Student: The target is PH domain-containing protein DDB_G0287875 from Dictyostelium discoideum: SKGKSGWLLRKRPGRYDKLYSVSKADKYLRLYENEDTDNDPLYELSLENSIIELKQDLHLQLTLGNSERYIFTHESESEIVSWAQELQATMN
The starting nanobody, numbered sequentially along its chain, is: AVQLQASGGGFVQPGGSLRLSCAASGFTFSALLMGWFRQAPGKEREFVSQIDSSGRDIYYADSVKGRFTISRDNSKNTVYLQMNSLRAEDTATYYCARYEWRDDAFDIWGQGTQVTVSS

Predicted starting complex, target first:
């Protein structure tokens, strides 16, 4: 995988939080408050032993090896599909 | 079968403390956002607190902020509510609930446990 970065919407009760998301070859998905990735990420999610599922309603469900679950989406169908493909490729 | 069992309620004087527990069975507890709600007689159920699967995203109603602390122990499939500095207006039945993102709603509710604060 060559990595991917871009905005994702993370599902919360009653809202979505917009997070700048970065995936690299080290098998982490890092979620930032904004595009300034020199700052510490808000979340650093290990993709090791995780499960990626793109649901019919175009929500990307990430279940980590420790069973923590994160739900993402995007306004663009092609973009959320691309993220699903990128994260799956990174785990391989 | 999904079940939530709240416990730890009781009678306490103003200024006292109680710790509520909500044990879960029948689902993968560590994956889910959990919440506490309360309902006093004659009033609508109100939000108290919530905690996400990671334990990092915690939210409190203004009326309890600074006095109540939510936490979770995923190894025991349990969420807790530590209630300090209790007041008469905290008297209510307290419910724990599981958040379902597809419905954007809390969909599974525990039986509830009674908390009564009276001098």
């Amino acid at each position: 995988s060559k990595g991917k970065s871009g905005w994702l919407l993370r599902k919360r009760p009653g809202r979505y939080d917009k997070l700048y998301s970065v995936s690299k070859a080290d098998k982490y998905l890092r979620l930032y408050e904004n595009e300034d990735t020199d700052n510490d990420p808000l979340y650093e999610l290990s993709l090791e032993n995780s499960i990626i599922e793109l649901k019919q309603d175009l929500h990307l469900q990430l279940t980590l090896g420790n069973s923590e679950r994160y739900i993402f989406t995007h306004e663009s169908e092609s973009e959320i599909v691309s993220w699903a493909q990128e994260l799956q490729a990174t785990m391989n | 079968a999904v079940q939530l069992q709240a416990s730890g309620g009781g009678f306490v004087q103003p200024g006292g403390s109680l710790r509520l527990s909500c044990a879960a069975s029948g689902f993968t507890f560590s994956a889910l956002l959990m919440g506490w709600f309360r309902q006093a007689p004659g009033k609508e159920r109100e939000f108290v607190s919530q905690i996400d699967s990671s334990g990092r995203d915690i939210y409190y109603a203004d009326s309890v902020k600074g006095r109540f602390t939510i936490s979770r122990d995923n190894s025991k499939n349990t969420v807790y509510l530590q209630m300090n500095s209790l007041r008469a207006e905290d008297t209510a039945t307290y419910y724990c609930a599981r958040y379902e993102w597809r419905d954007d709603a809390f969909d599974i509710w525990g039986q509830g446990t009674q908390v009564t604060v009276s001098s």

Tutor: Every structure and binding outcome here comes from computation rather than experiment.

Student: Binder L32, in CDR1, only grazes target R69. How does predicted affinity change with L32Q?

Tutor: It falls sharply, and no reliable binding arrangement emerges. A flexible polar side chain may support this loop less well than leucine. The start remains our working design.

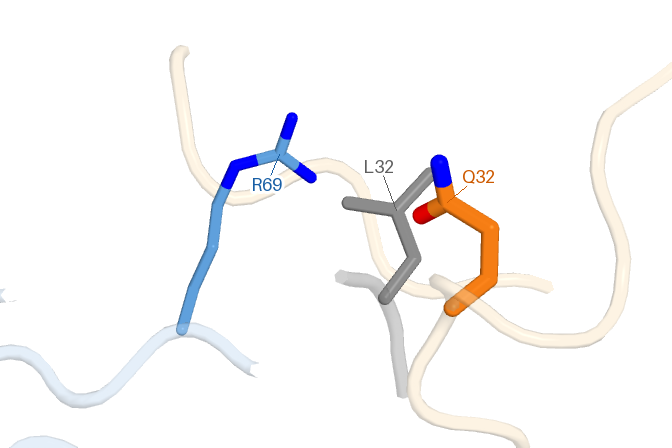
L32Q beside target R69, with the old side chain gray, the new one orange and target residues blue. These views use one predicted model apiece and draw its polar contacts as dashes; only those that persist from model to model count as bonds in the text.

Student: Binder R102, in CDR3, sits near another positive charge, target K55. Would the nanobody bind better or worse after R102W?

Tutor: Much worse, by prediction, so we keep R102. The complex becomes uncertain even though a possible repulsion is removed, and the contacts don't explain why.

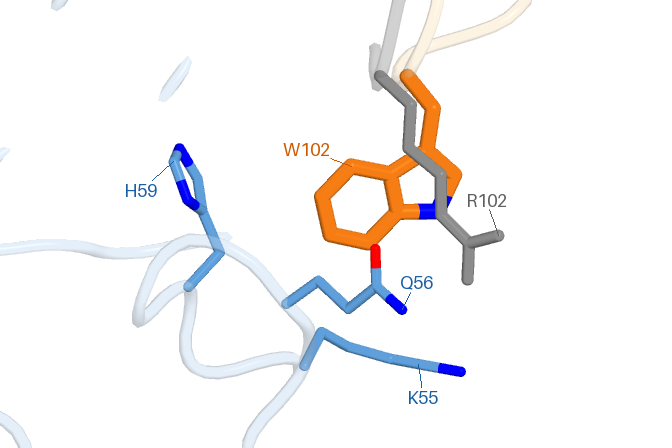
R102W with target K55, Q56 and H59.

Student: Back to binder L32 and its faint contact with target R69. Is binding lost with L32Y?

Tutor: No, predicted binding improves greatly, and Y32 enters the working design. It lies against target R69, while binder Q50 gains contact with target P13. Tyrosine's flat ring plausibly offers arginine a broader surface than leucine or glutamine does.

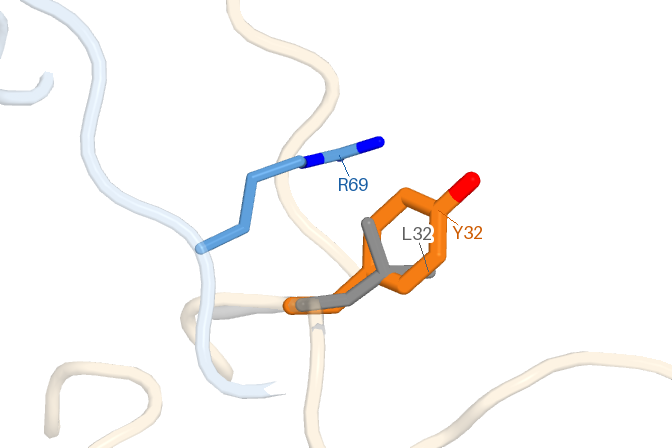
L32Y beside target R69.

Student: In CDR2, binder S53 rests against target E68 and hydrogen-bonds to the R69 backbone. Binder D57 forms salt bridges with target R10 and R12, though near the acidic D17. What do S53R and D57Y do to predicted affinity?

Tutor: It drops steeply, leaving no dependable model of the complex, so neither stays. Adding a positive charge and removing a negative one probably suits this basic surface poorly, but the mutations can't be judged separately.

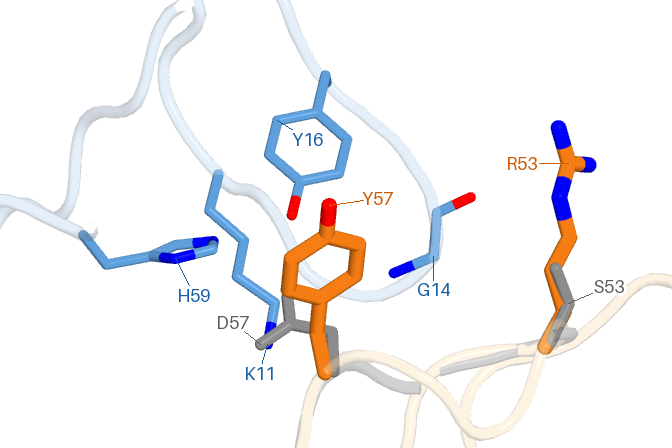
S53R and D57Y, with the old binder laid onto the new pose, and target K11, G14, Y16 and H59.

Student: Binder A31, in CDR1, touches target R69, while binder Y59, in CDR2, has no consistent partner. Better or worse after A31S and Y59D?

Tutor: Slightly better, the predictions say, and both are kept. S31 still touches target R69, bonds to it through its own backbone, and hydrogen-bonds to the target's S67 backbone. D59 forms salt bridges with target R12 and R15. Either mutation could supply the small gain.

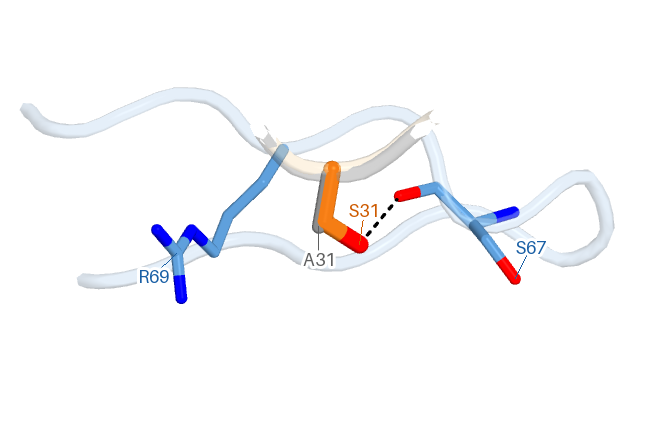
A31S with target S67 and R69.

Student: Binder L33, in CDR1, lies against target P13, and binder S53 still meets target E68 and R69. Is binding lost with L33Y and S53N?

Tutor: Yes, predicted binding declines, so the working design stands. Y33 contacts target R10, R12 and P13, and N53 hydrogen-bonds to target R10 and Y70. However, binder D57 loses its R10 salt bridge and R12 packing, and binder S31 its backbone bond to R69. The new contacts may displace more valuable ones.

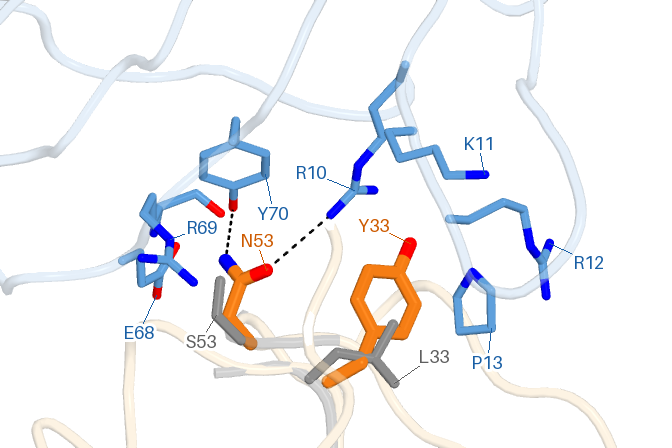
L33Y and S53N with target R10, R12, P13, E68, R69 and Y70.

Student: Binder S54, in CDR2, brushes target Y43, E68 and Y70, while binder D59 pairs with target R12 and R15. Describe the predicted effect of S54K with D59Y.

Tutor: Predicted affinity falls a long way, and both are dropped. The nanobody has no convincing placement, perhaps because it gains a lysine and loses an acid opposite several arginines.

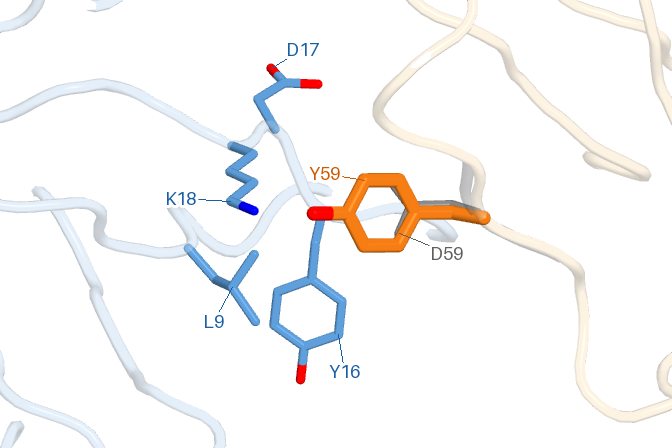
D59Y, with the old binder overlaid on the new pose, and target L9, Y16, D17 and K18.

Student: Binder D57 bridges to target R10 and R12, also holding R12 through packing and a backbone hydrogen bond. Binder D59 bridges to R12 and R15. Would D57S with D59Y bind better or worse?

Tutor: Far worse in the prediction, with no trustworthy pose, so both aspartates stay. Removing two partners of the target's arginine cluster is the likely cost.

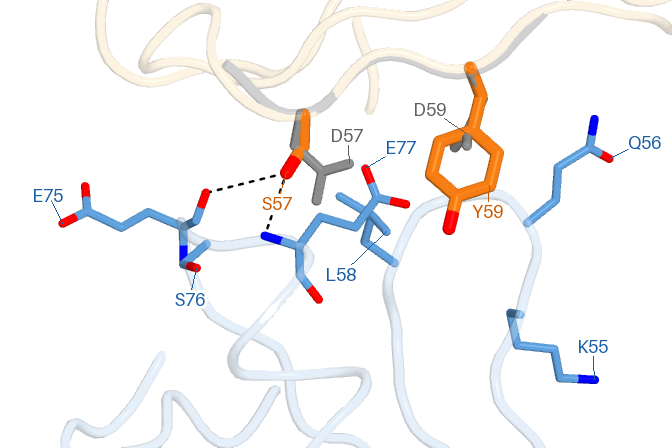
D57S and D59Y, with the old binder overlaid on the new pose, and target K55, Q56, L58 and E75 to E77.

Student: Binder R56, in CDR2, leans on target Y43 and hydrogen-bonds to the L42 backbone. Is binding lost with R56N plus D59Y, which again replaces that partner of R12 and R15?

Tutor: Yes, modelled binding declines severely, and neither is retained. The pose is uncertain, though asparagine may be too short to make arginine's contacts.

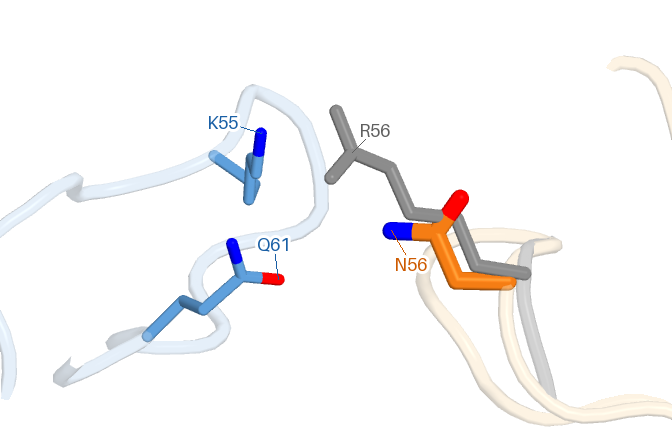
R56N, with the old binder superimposed on the new pose, and target K55 and Q61.

Student: Binder D104, in CDR3, lies against target K11, forms a salt bridge with it and hydrogen-bonds to the G14 backbone. How does predicted affinity respond to D104F, paired with D59Y at the arginine cluster?

Tutor: It plunges, with no credible complex, so the working design is unchanged. Phenylalanine cannot make D104's polar bonds. These four rounds all share D59Y, so none isolates its companion. Still, an earlier design with Y59 ranks only slightly lower than ours, suggesting the companions contribute.

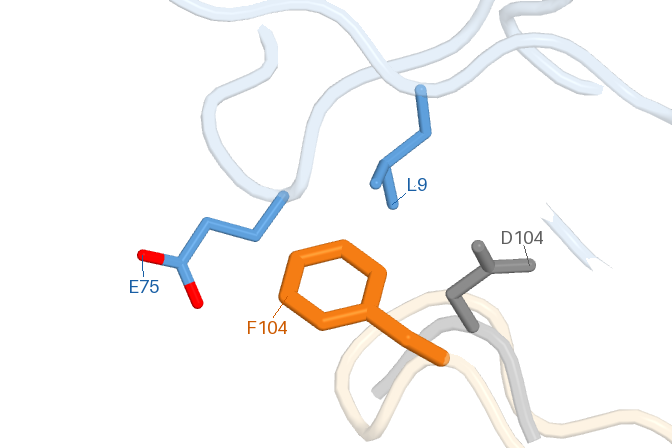
D104F, with the old binder superimposed on the new pose, and target L9 and E75.

Student: Binder L33 and Q50, the latter in CDR2, both touch target P13. Better or worse after L33Q and Q50D?

Tutor: Better, by prediction, and both join the working design. Q33 hydrogen-bonds to target R12 and the K11 backbone, while D50 forms a salt bridge with R12. Binder S30 and S31 gain contacts with target S67, and binder D52 with target R10, although S31 loses its backbone bond to R69. Together, polar partners seem to suit this basic stretch better than the former packing.

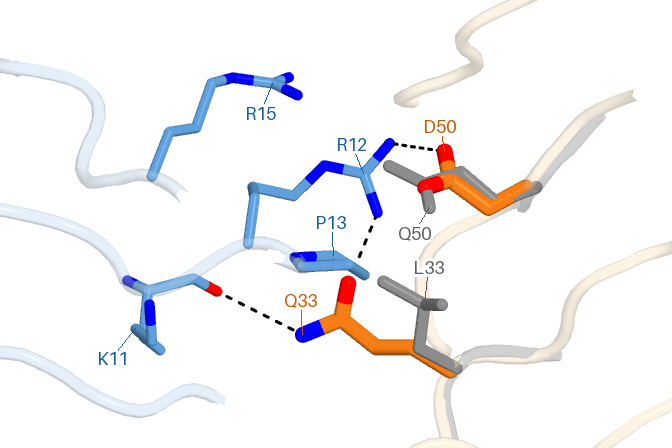
L33Q and Q50D with target K11, R12, P13 and R15.

Student: Binder Y32 now only skims target R69. Binder W101, in CDR3, sits against target K55, H59 and I71 and hydrogen-bonds to Q61. Is binding lost with Y32W and W101L?

Tutor: Yes, predicted binding weakens greatly, and both are discarded. W32 hardly reaches R69 either. L101 keeps target I71 but otherwise meets K11, R12 and P13, and binder S30 and S31 lose some contacts. Leucine probably cannot cover tryptophan's patch, though W32 may share the blame.

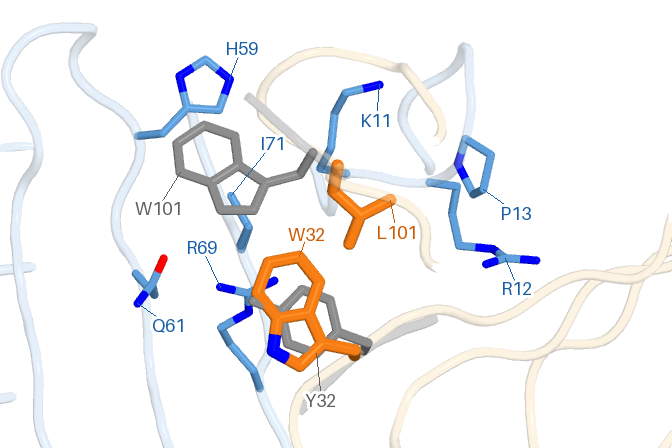
Y32W and W101L with target K11 to P13, H59, Q61, R69 and I71.

Student: Binder S31 makes two hydrogen bonds to the target's S67 backbone and touches R69. Describe the change in predicted affinity from S31Y.

Tutor: It holds about steady, so S31 stays. Y31 rests against target T63, S67 and R69. Binder S30 and R56 gain polar bonds, but position 31's hydrogen bonds disappear, as does W101's to target Q61. Gains and losses seem to cancel.

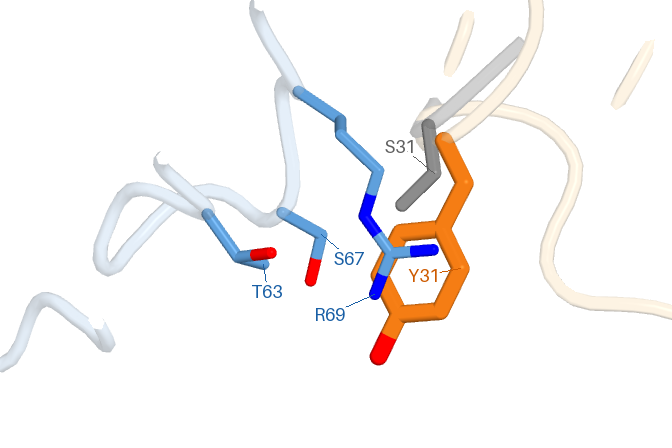
S31Y with target T63, S67 and R69.

Student: Binder S31 thus keeps target S67 and R69, and binder S53 keeps E68 and the R69 backbone. Better or worse after S31W and S53V?

Tutor: Neither; binding is expected to be similar, and the serines remain. W31 contacts target R69, and V53 contacts target E68 and Y70. Binder S30 gains a bond to the S67 backbone, while W101 loses its Q61 bond. Larger side chains may just offset the lost hydrogen bonds.

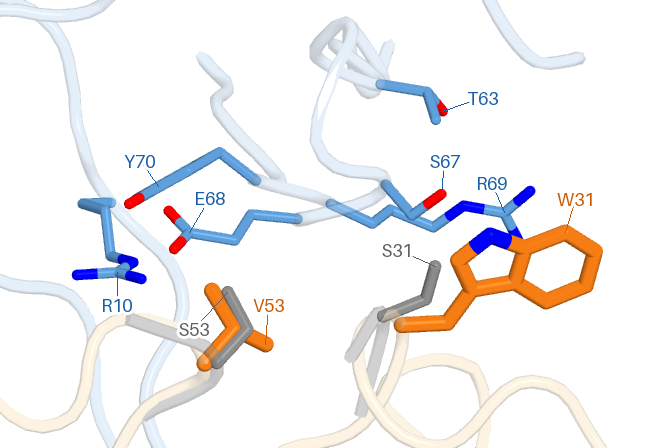
S31W and S53V with target S67, E68, R69 and Y70.

Student: Which variant ranks highest overall?

Tutor: The one carrying A31S, L32Y, L33Q, Q50D and Y59D, predicted to bind far better than the start: AVQLQASGGGFVQPGGSLRLSCAASGFTFSSYQMGWFRQAPGKEREFVSDIDSSGRDIDYADSVKGRFTISRDNSKNTVYLQMNSLRAEDTATYYCARYEWRDDAFDIWGQGTQVTVSS

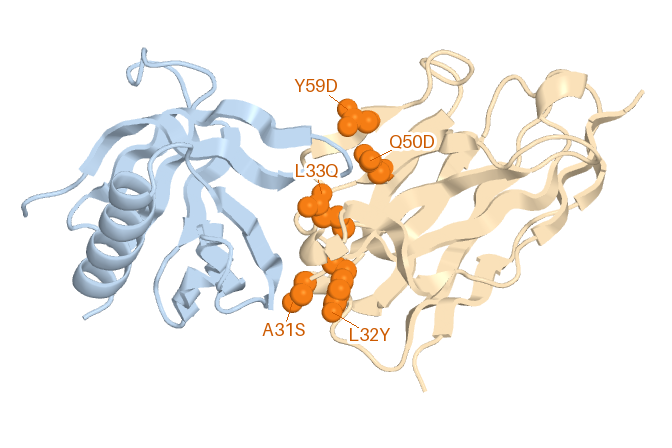
The whole final complex, with the target pale blue, the binder pale orange and side chains that differ from the start as orange spheres.

Student: What does this target want from a binder?

Tutor: The predictions favor acids facing its basic stretch from R10 to R15. Binder D50, D57 and D59 converge on target R12, with D59 also reaching R15, while D52 pairs with R10 and D104 with K11. Binder Q33 adds hydrogen bonds there.

Around those charges, they favor aromatic packing: binder W101 on target K55, H59 and I71, and binder Y99 and F106 on target P13. Tyrosine at binder position 32 gives the only gain traced to a single mutation, although its final contact is slight. Binder R56 holds target L42 and Y43, and binder position 31 accepts serine or an aromatic ring.

They disfavor L32Q, R102W, L33Y with S53N, Y32W with W101L, and the tested pairs that remove interface aspartates, with or without adding positive charge to CDR2.